How does a nanobody grip a surface that mixes acidic side chains with greasy ones? That is the problem posed by this bacterial DUF2283 domain-containing protein, whose strands and loops set glutamates and aspartates beside tyrosine, valine and leucine. Covering nonpolar groups tends to help binding, while burying a charge without a partner is costly.

Target sequence: MKIEYDKEADALYIQLREAYVSDNIDIEEGITVDLDEKRHIVGIEVLDASKKLSLKDLVNITIENLPIEKVETSTV

Starting nanobody: EVQLVESGGGLVQPGRSLTLSCAASGFNFRPSYMGWYRQAPGKQRELVAAIIYGVTTYADSVKGRFTISRDNAKNSIYLQMNSLRPEDTALYYCAAKPPFDDELYWGQGTQVTVSS

Computed backbone of the complex, before any changes:
Amino acid sequence: MKIEYDKEADALYIQLREAYVSDNIDIEEGITVDLDEKRHIVGIEVLDASKKLSLKDLVNITIENLPIEKVETSTV
Amino acid sequence: EVQLVESGGGLVQPGRSLTLSCAASGFNFRPSYMGWYRQAPGKQRELVAAIIYGVTTYADSVKGRFTISRDNAKNSIYLQMNSLRPEDTALYYCAAKPPFDDELYWGQGTQVTVSS
């Protein structure tokens, strides 16, 4: 999962998986979901991100209850 | 491979209009930054107009005269240039920055000359 902030557009892009974006759907004002050709989610576009989120909070992501027993950390 | 192909440049008289087009391929177009830049002889390349996620940005010198637009179905951006002036004379470049890339990709440019 990759997250990019564009300071000039005040927009976040959250890429959930690497795929070609064939379409998008507006869920609400300033929130757009990017879809692949099979209409599966690829990413999320968040406009006016600094008004919707505290950008400082993005540096502190907590994921609770991940079912991880042992993780090999080798990078390939 | 990233390809950007500009078209629509030419010689026009002051006060007239031109529309530039840029056809894009080889990258994920919809979530990418797209922009128009220009370079006059002996000058540095400068931003003219940009669009990302529907947010547009314009250089002060073209605001109110130029309009950038995006057609996701055609993987293309356009620059509508109205009220052209001699100082708009330059080589105009299409540029793209896909998400998570650090650099811009460039087209070959299309010449716009505004002269009497």

All structures and binding effects here are inferred by computation, not observed. Numbering runs sequentially along each chain, without an antibody scheme. Each variant is made from, and compared with, the best design so far: the incumbent.

## Variant 1: all three binding loops

Q: With R30H + I52Y + V55L + F100L, does binding stay the same?

A: No, predicted binding falls sharply. The starting binder's Arg30 hydrogen-bonds to target Ser22 and Asn24, while its Phe100 lies across target Lys2, Ile3, Glu4, Tyr13 and Gln15. Disturbing both could be costly, but the variant cannot be placed reliably and no single edit can be blamed.

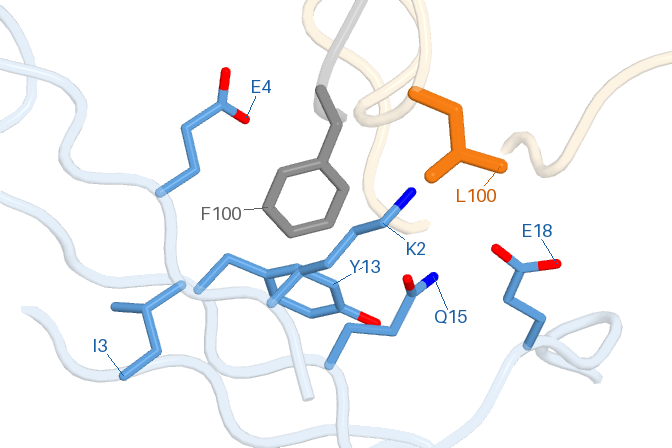
F100L near target Lys2, Glu4, Tyr13 and Gln15, with the variant laid onto the earlier pose (old side chain gray, new orange, target blue). Here and below, any dashes link polar atoms that lie close in one sampled model; the text follows the consensus of the predictions, so the two can differ.

## Variant 2: position 52

Q: What does I52R do to binding?

A: Predicted binding improves, making this the new incumbent. The binder's Ile52 merely rests against target Asp6, whereas arginine forms salt bridges with both Glu4 and Asp6. A positive charge seems to suit this acidic pair. Binder Arg30 also shifts from target Val21 and Ser22 to a salt bridge with Glu45.

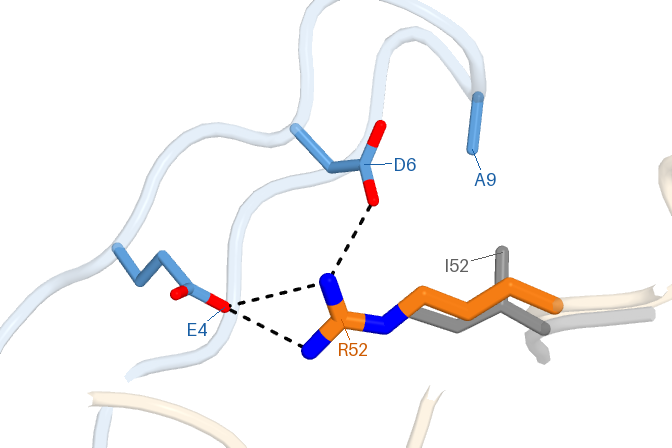
I52R beside target Glu4, Asp6 and Ala9.

## Variant 3: position 55

Q: Is V55L tolerated without loss of affinity?

A: No, computed affinity drops, so valine stays. Valine touches target Ala9, and leucine reaches Glu8 as well. Possibly it crowds that acid without offering a polar partner.

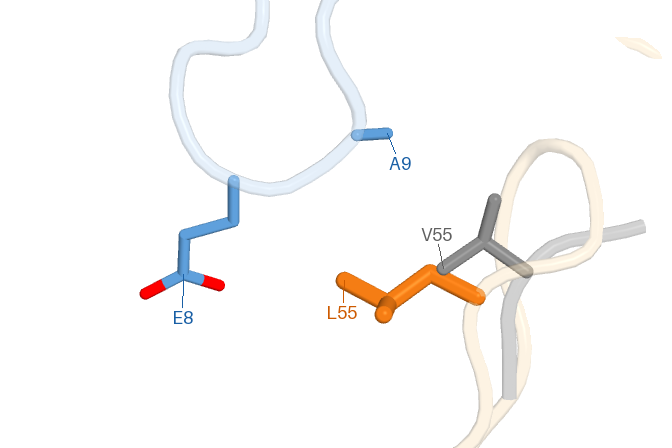
V55L beside target Glu8 and Ala9.

## Variant 4: CDR1 and CDR2

Q: If F27Q + R30K + Y53Q + V55Y are the only differences, is binding unchanged?

A: No, it is predicted to be far weaker. The edits replace binder Arg30, paired with target Glu45, and remove the Tyr53 ring from target Ala11, Glu45 and Leu47. Either loss may matter, but no dependable complex emerges to show the new contacts.

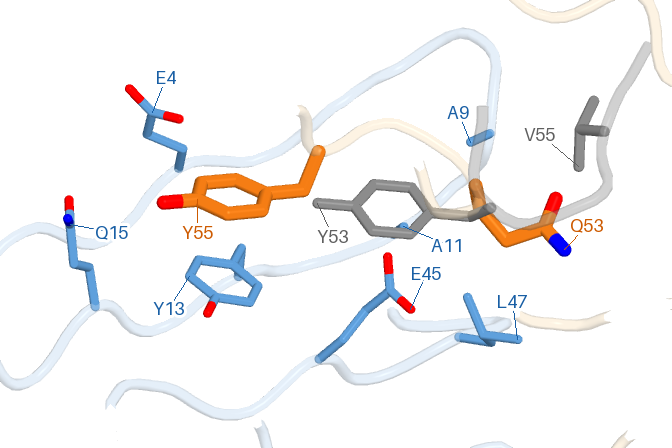
Y53Q + V55Y near target Ala9, Ala11, Glu45 and Leu47.

## Variant 5: positions 55 and 99

Q: How does V55L + P99Y fare?

A: Modelled binding is badly impaired, and the binder's placement is uncertain. Its Pro99 sits against target Tyr13, where a tyrosine may not fit, though V55L already carries a penalty alone.

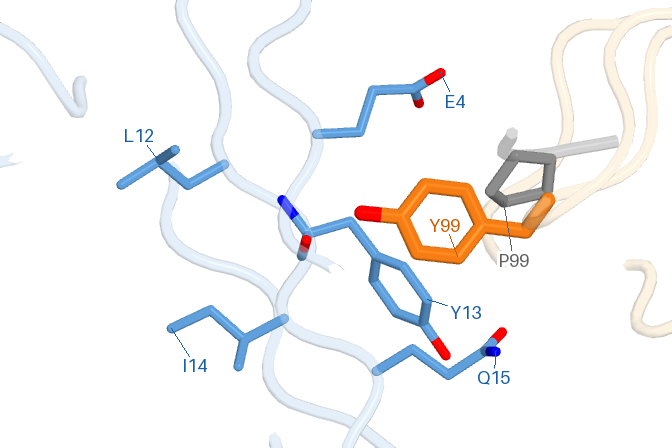
P99Y near target Glu4, Tyr13 and Gln15, with the variant laid onto the earlier pose.

## Variant 6: position 53

Q: Can the binder take Y53R without losing affinity?

A: No, predicted affinity declines. The new arginine forms salt bridges with target Asp34 and Glu45 but gives up the ring's contacts with Ala11 and Leu47. Binder Arg30 also loses its own bridge to target Glu45. The new charge pairs apparently fail to repay those losses.

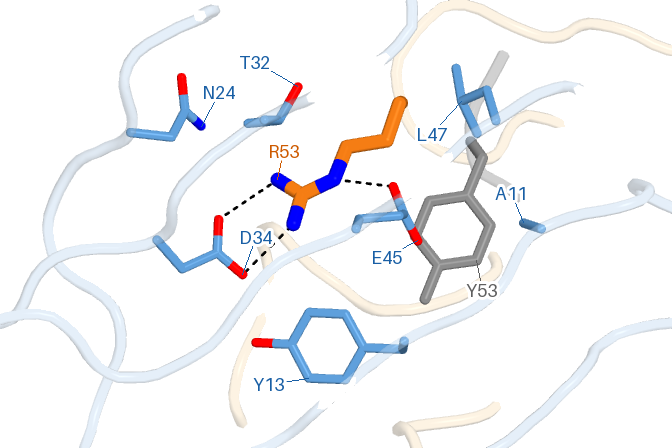
Y53R among target Ala11, Asp34, Glu45 and Leu47.

## Variant 7: positions 30 and 31

Q: Does R30W + P31V leave binding where it is?

A: No, predicted binding rises, and both edits join the incumbent. Binder position 30 trades its bridge to target Glu45 for a tryptophan lying along Val21, Ser22 and Asp23. Valine keeps proline's contact with target Tyr13. A broad ring plausibly suits this stretch, although the edits' effects cannot be separated.

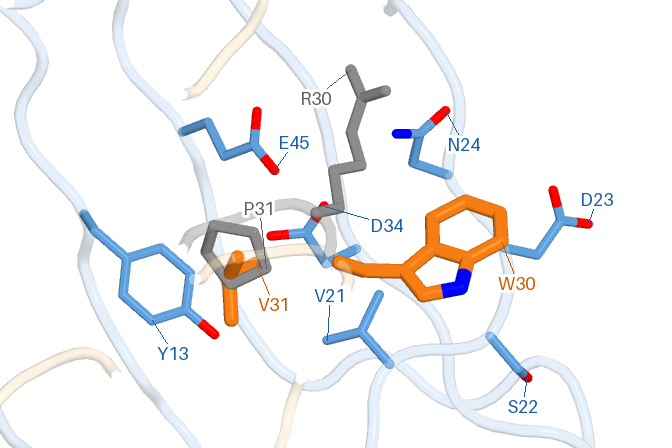
R30W + P31V with target Tyr13, Val21, Ser22, Asp23 and Glu45.

## Variant 8: positions 26, 28, 53 and 99

Q: What is the outcome of G26S + N28H + Y53I + P99A?

A: Computed binding is much poorer, with no trustworthy arrangement of the complex. The incumbent's Asn28 hydrogen-bonds to the target backbone at Ala19 and Val21, a geometry histidine may not reproduce. The binder's Tyr53 and Pro99, both touching target Tyr13, also give way to smaller residues.

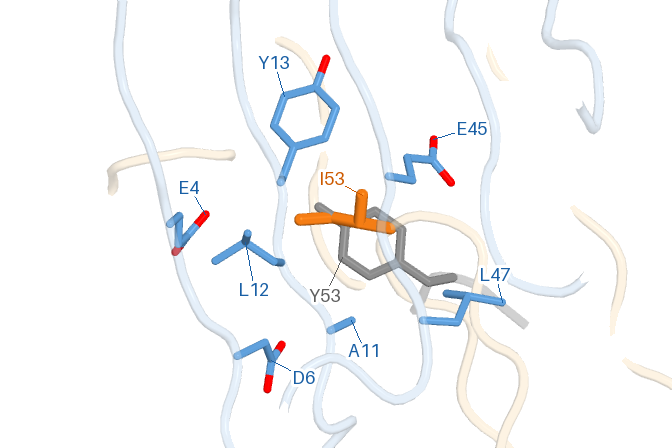
Y53I near target Ala11, Tyr13, Glu45 and Leu47.

## Variant 9: position 100

Q: Is affinity preserved with F100Y?

A: No, the predicted loss is large. Tyrosine touches the same target residues and adds hydrogen bonds to the backbone of Lys2 and Tyr13, but the binder's backbone bond to target Glu4 disappears. Accommodating the hydroxyl may pull the loop out of its preferred position.

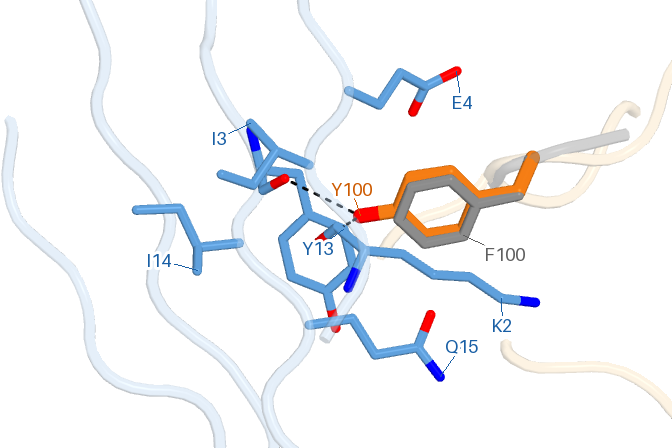
F100Y against target Lys2, Ile3, Glu4, Tyr13 and Gln15.

## Variant 10: position 33 and CDR2

Q: Does binding remain the same after Y33A + Y53F + G54D + T57K?

A: No, it is expected to increase, and all four edits carry forward. Where binder Thr57 only grazes target Glu8, lysine forms a salt bridge. Phenylalanine keeps tyrosine's contacts with target Ala11, Tyr13, Glu45 and Leu47, while binder positions 33 and 54 have no lasting contact before or after. The bridge is an attractive explanation, but it is not tested alone.

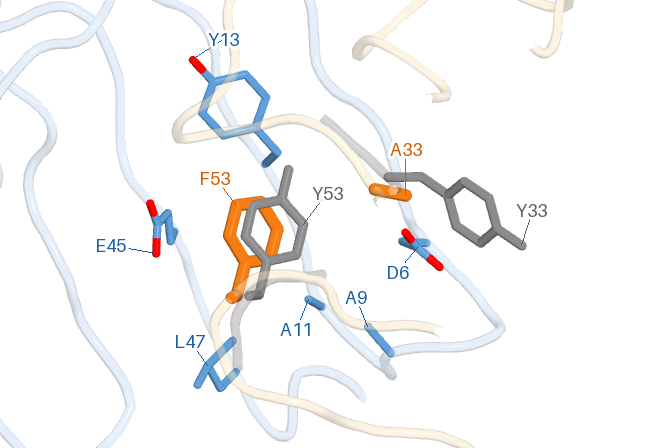
Y53F + Y33A with target Ala11, Tyr13, Glu45 and Leu47.

## Variant 11: positions 31 and 99

Q: How does binding respond to V31F + P99S?

A: It is predicted to suffer heavily. The binder's Val31 and Pro99 both touch target Tyr13. Phenylalanine may crowd it and serine may loosen CDR3, but the modelled complex is too uncertain to say.

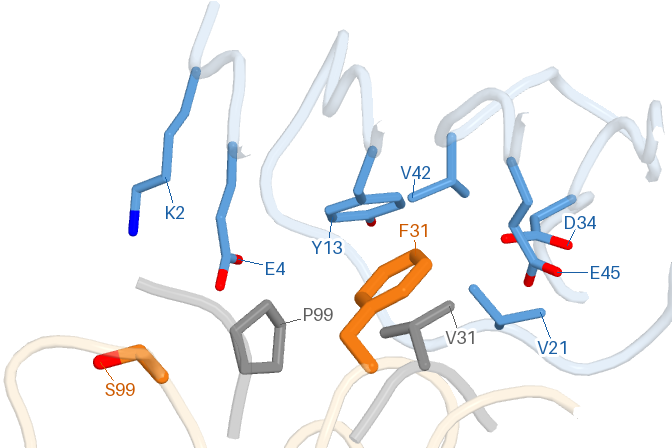
V31F + P99S near target Glu4, Tyr13 and Val21.

## Variant 12: CDR1 and position 99

Q: Is F29S + W30R + A33Y + P99S tolerated?

A: No, computed affinity drops steeply and the binder shifts. Its Arg30 bridges to target Asp34 and Glu45, but the tryptophan's coverage of Ser22 through Asn24 is gone. Binder Ser99 still touches target Tyr13, while Asn28 loses its original hydrogen bonds, gaining a backbone-to-backbone bond with target Ala19. Removing binder Phe29, which has no steady partner on the target, may undermine CDR1's shape.

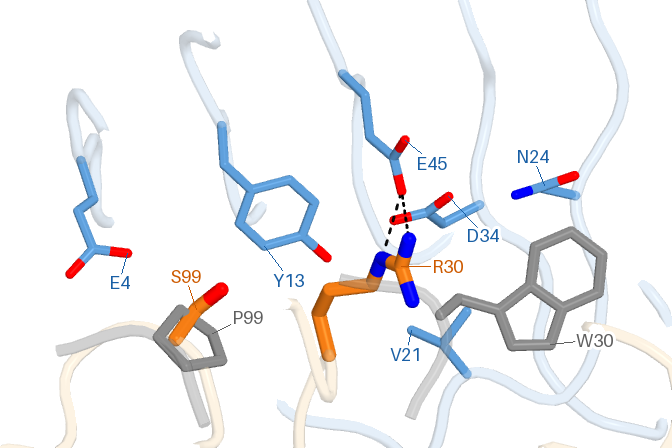
W30R + P99S near target Tyr13, Val21, Asp34 and Glu45, with the old binder laid onto the new pose.

## Variant 13: CDR1 and position 100

Q: With only G26S + F27Y + W30S + F100L changed, does binding hold steady?

A: No, predicted binding decreases greatly. Binder Tyr27 gains contacts with target Ala19 and Tyr20, but the serine replacing Trp30 just brushes target Val21, and binder Leu100 no longer reaches target Ile3 or Tyr13. Losing two large rings probably outweighs the gain.

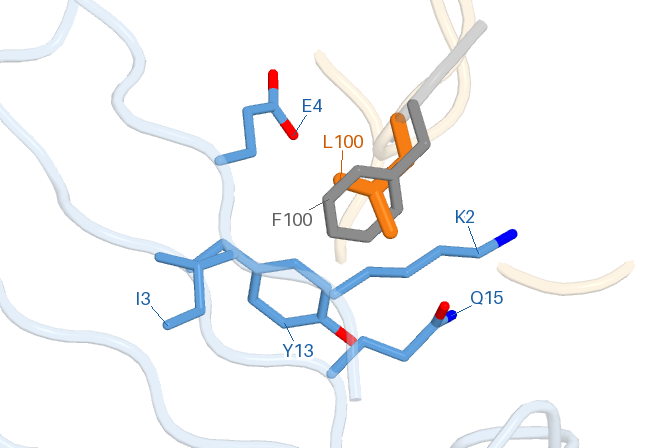
F100L with target Lys2, Ile3, Glu4, Tyr13 and Gln15.

## Variant 14: positions 30, 31, 55 and 101

Q: What effect does W30Y + V31P + V55L + D101V have?

A: Modelled binding is impaired. Binder Tyr30 covers the same residues as tryptophan and adds a hydrogen bond to the target's Ser22 backbone. Proline loses valine's contact with target Val21, and binder position 101 stays uninvolved. The leucine still touches target Ala9, but V55L is unfavorable alone and may contribute here.

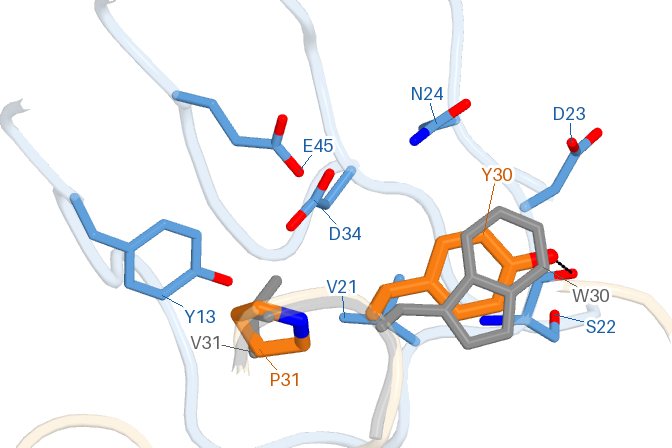
W30Y + V31P near target Tyr13 and Val21 through Asn24.

## Variant 15: positions 31, 53, 97 and 99

Q: Is affinity retained with V31I + F53Y + K97E + P99R?

A: No, expected affinity falls a long way, and no reliable binding mode appears. Three binder residues touching target Tyr13 change at once. Binder Lys97 has no steady contact by now, but it pairs with target Glu4 in the starting design, so a glutamate there might be repelled.

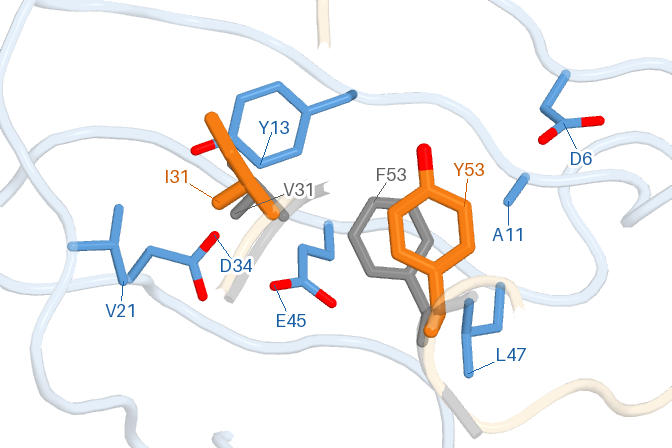
F53Y + V31I near target Ala11, Tyr13, Val21 and Leu47.

## Variant 16: a ring at position 55

Q: If V55Y is the only difference, does binding remain the same?

A: Yes, predicted binding is about the same, and the incumbent keeps valine. Tyrosine retains the contact with target Ala9 and adds packing and hydrogen bonds with Glu8. Its hydroxyl may explain why it is tolerated where leucine is not, but the contacts do not explain the lack of a gain.

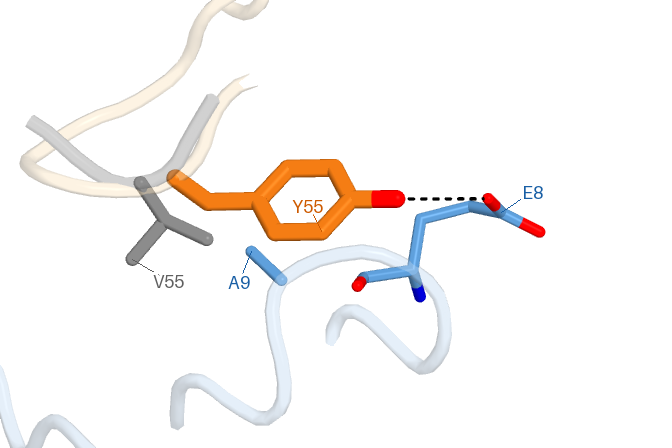
V55Y beside target Glu8 and Ala9.

## What this target wants

The best design is variant 10, carrying R30W + P31V + Y33A + I52R + Y53F + G54D + T57K. It is predicted to bind far better than the start, with moderate confidence in the modelled interface.

Final sequence: EVQLVESGGGLVQPGRSLTLSCAASGFNFWVSAMGWYRQAPGKQRELVAAIRFDVTKYADSVKGRFTISRDNAKNSIYLQMNSLRPEDTALYYCAAKPPFDDELYWGQGTQVTVSS

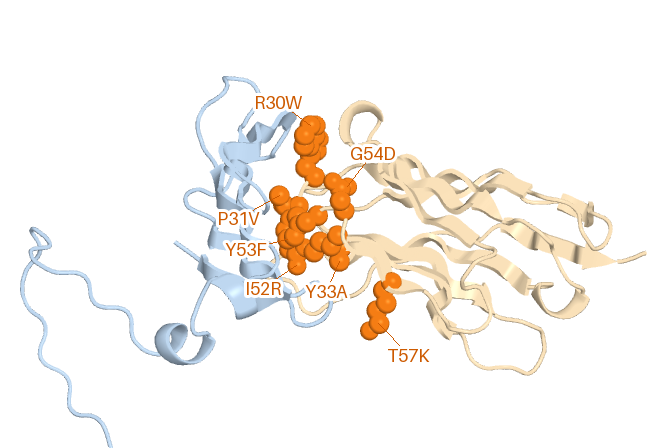
The whole final complex, with the target pale blue, the binder pale orange and side chains that differ from the start as orange spheres.

The predictions favor aromatic rings on the target's strands: binder Trp30 along target Val21 through Asn24, Phe53 over target Ala11, Tyr13 and Leu47, and Phe100 across target Lys2 through Glu4, Tyr13 and Gln15. The favored design keeps compact Val31 and Pro99 against target Tyr13, Val55 against target Ala9, and Asn28 bonded to the target backbone. Positive charge belongs opposite the target's Glu4, Asp6 and Glu8, supplied by binder Arg52 and Lys57, though only Arg52 is shown to help on its own.

The predictions argue against arginine at binder position 53, leucine at 55 and tyrosine at 100. Every variant replacing Pro99 also fares far worse, always alongside other edits. Above all, they disfavor adding a salt bridge or hydrogen bond at the expense of existing ring packing or backbone bonds.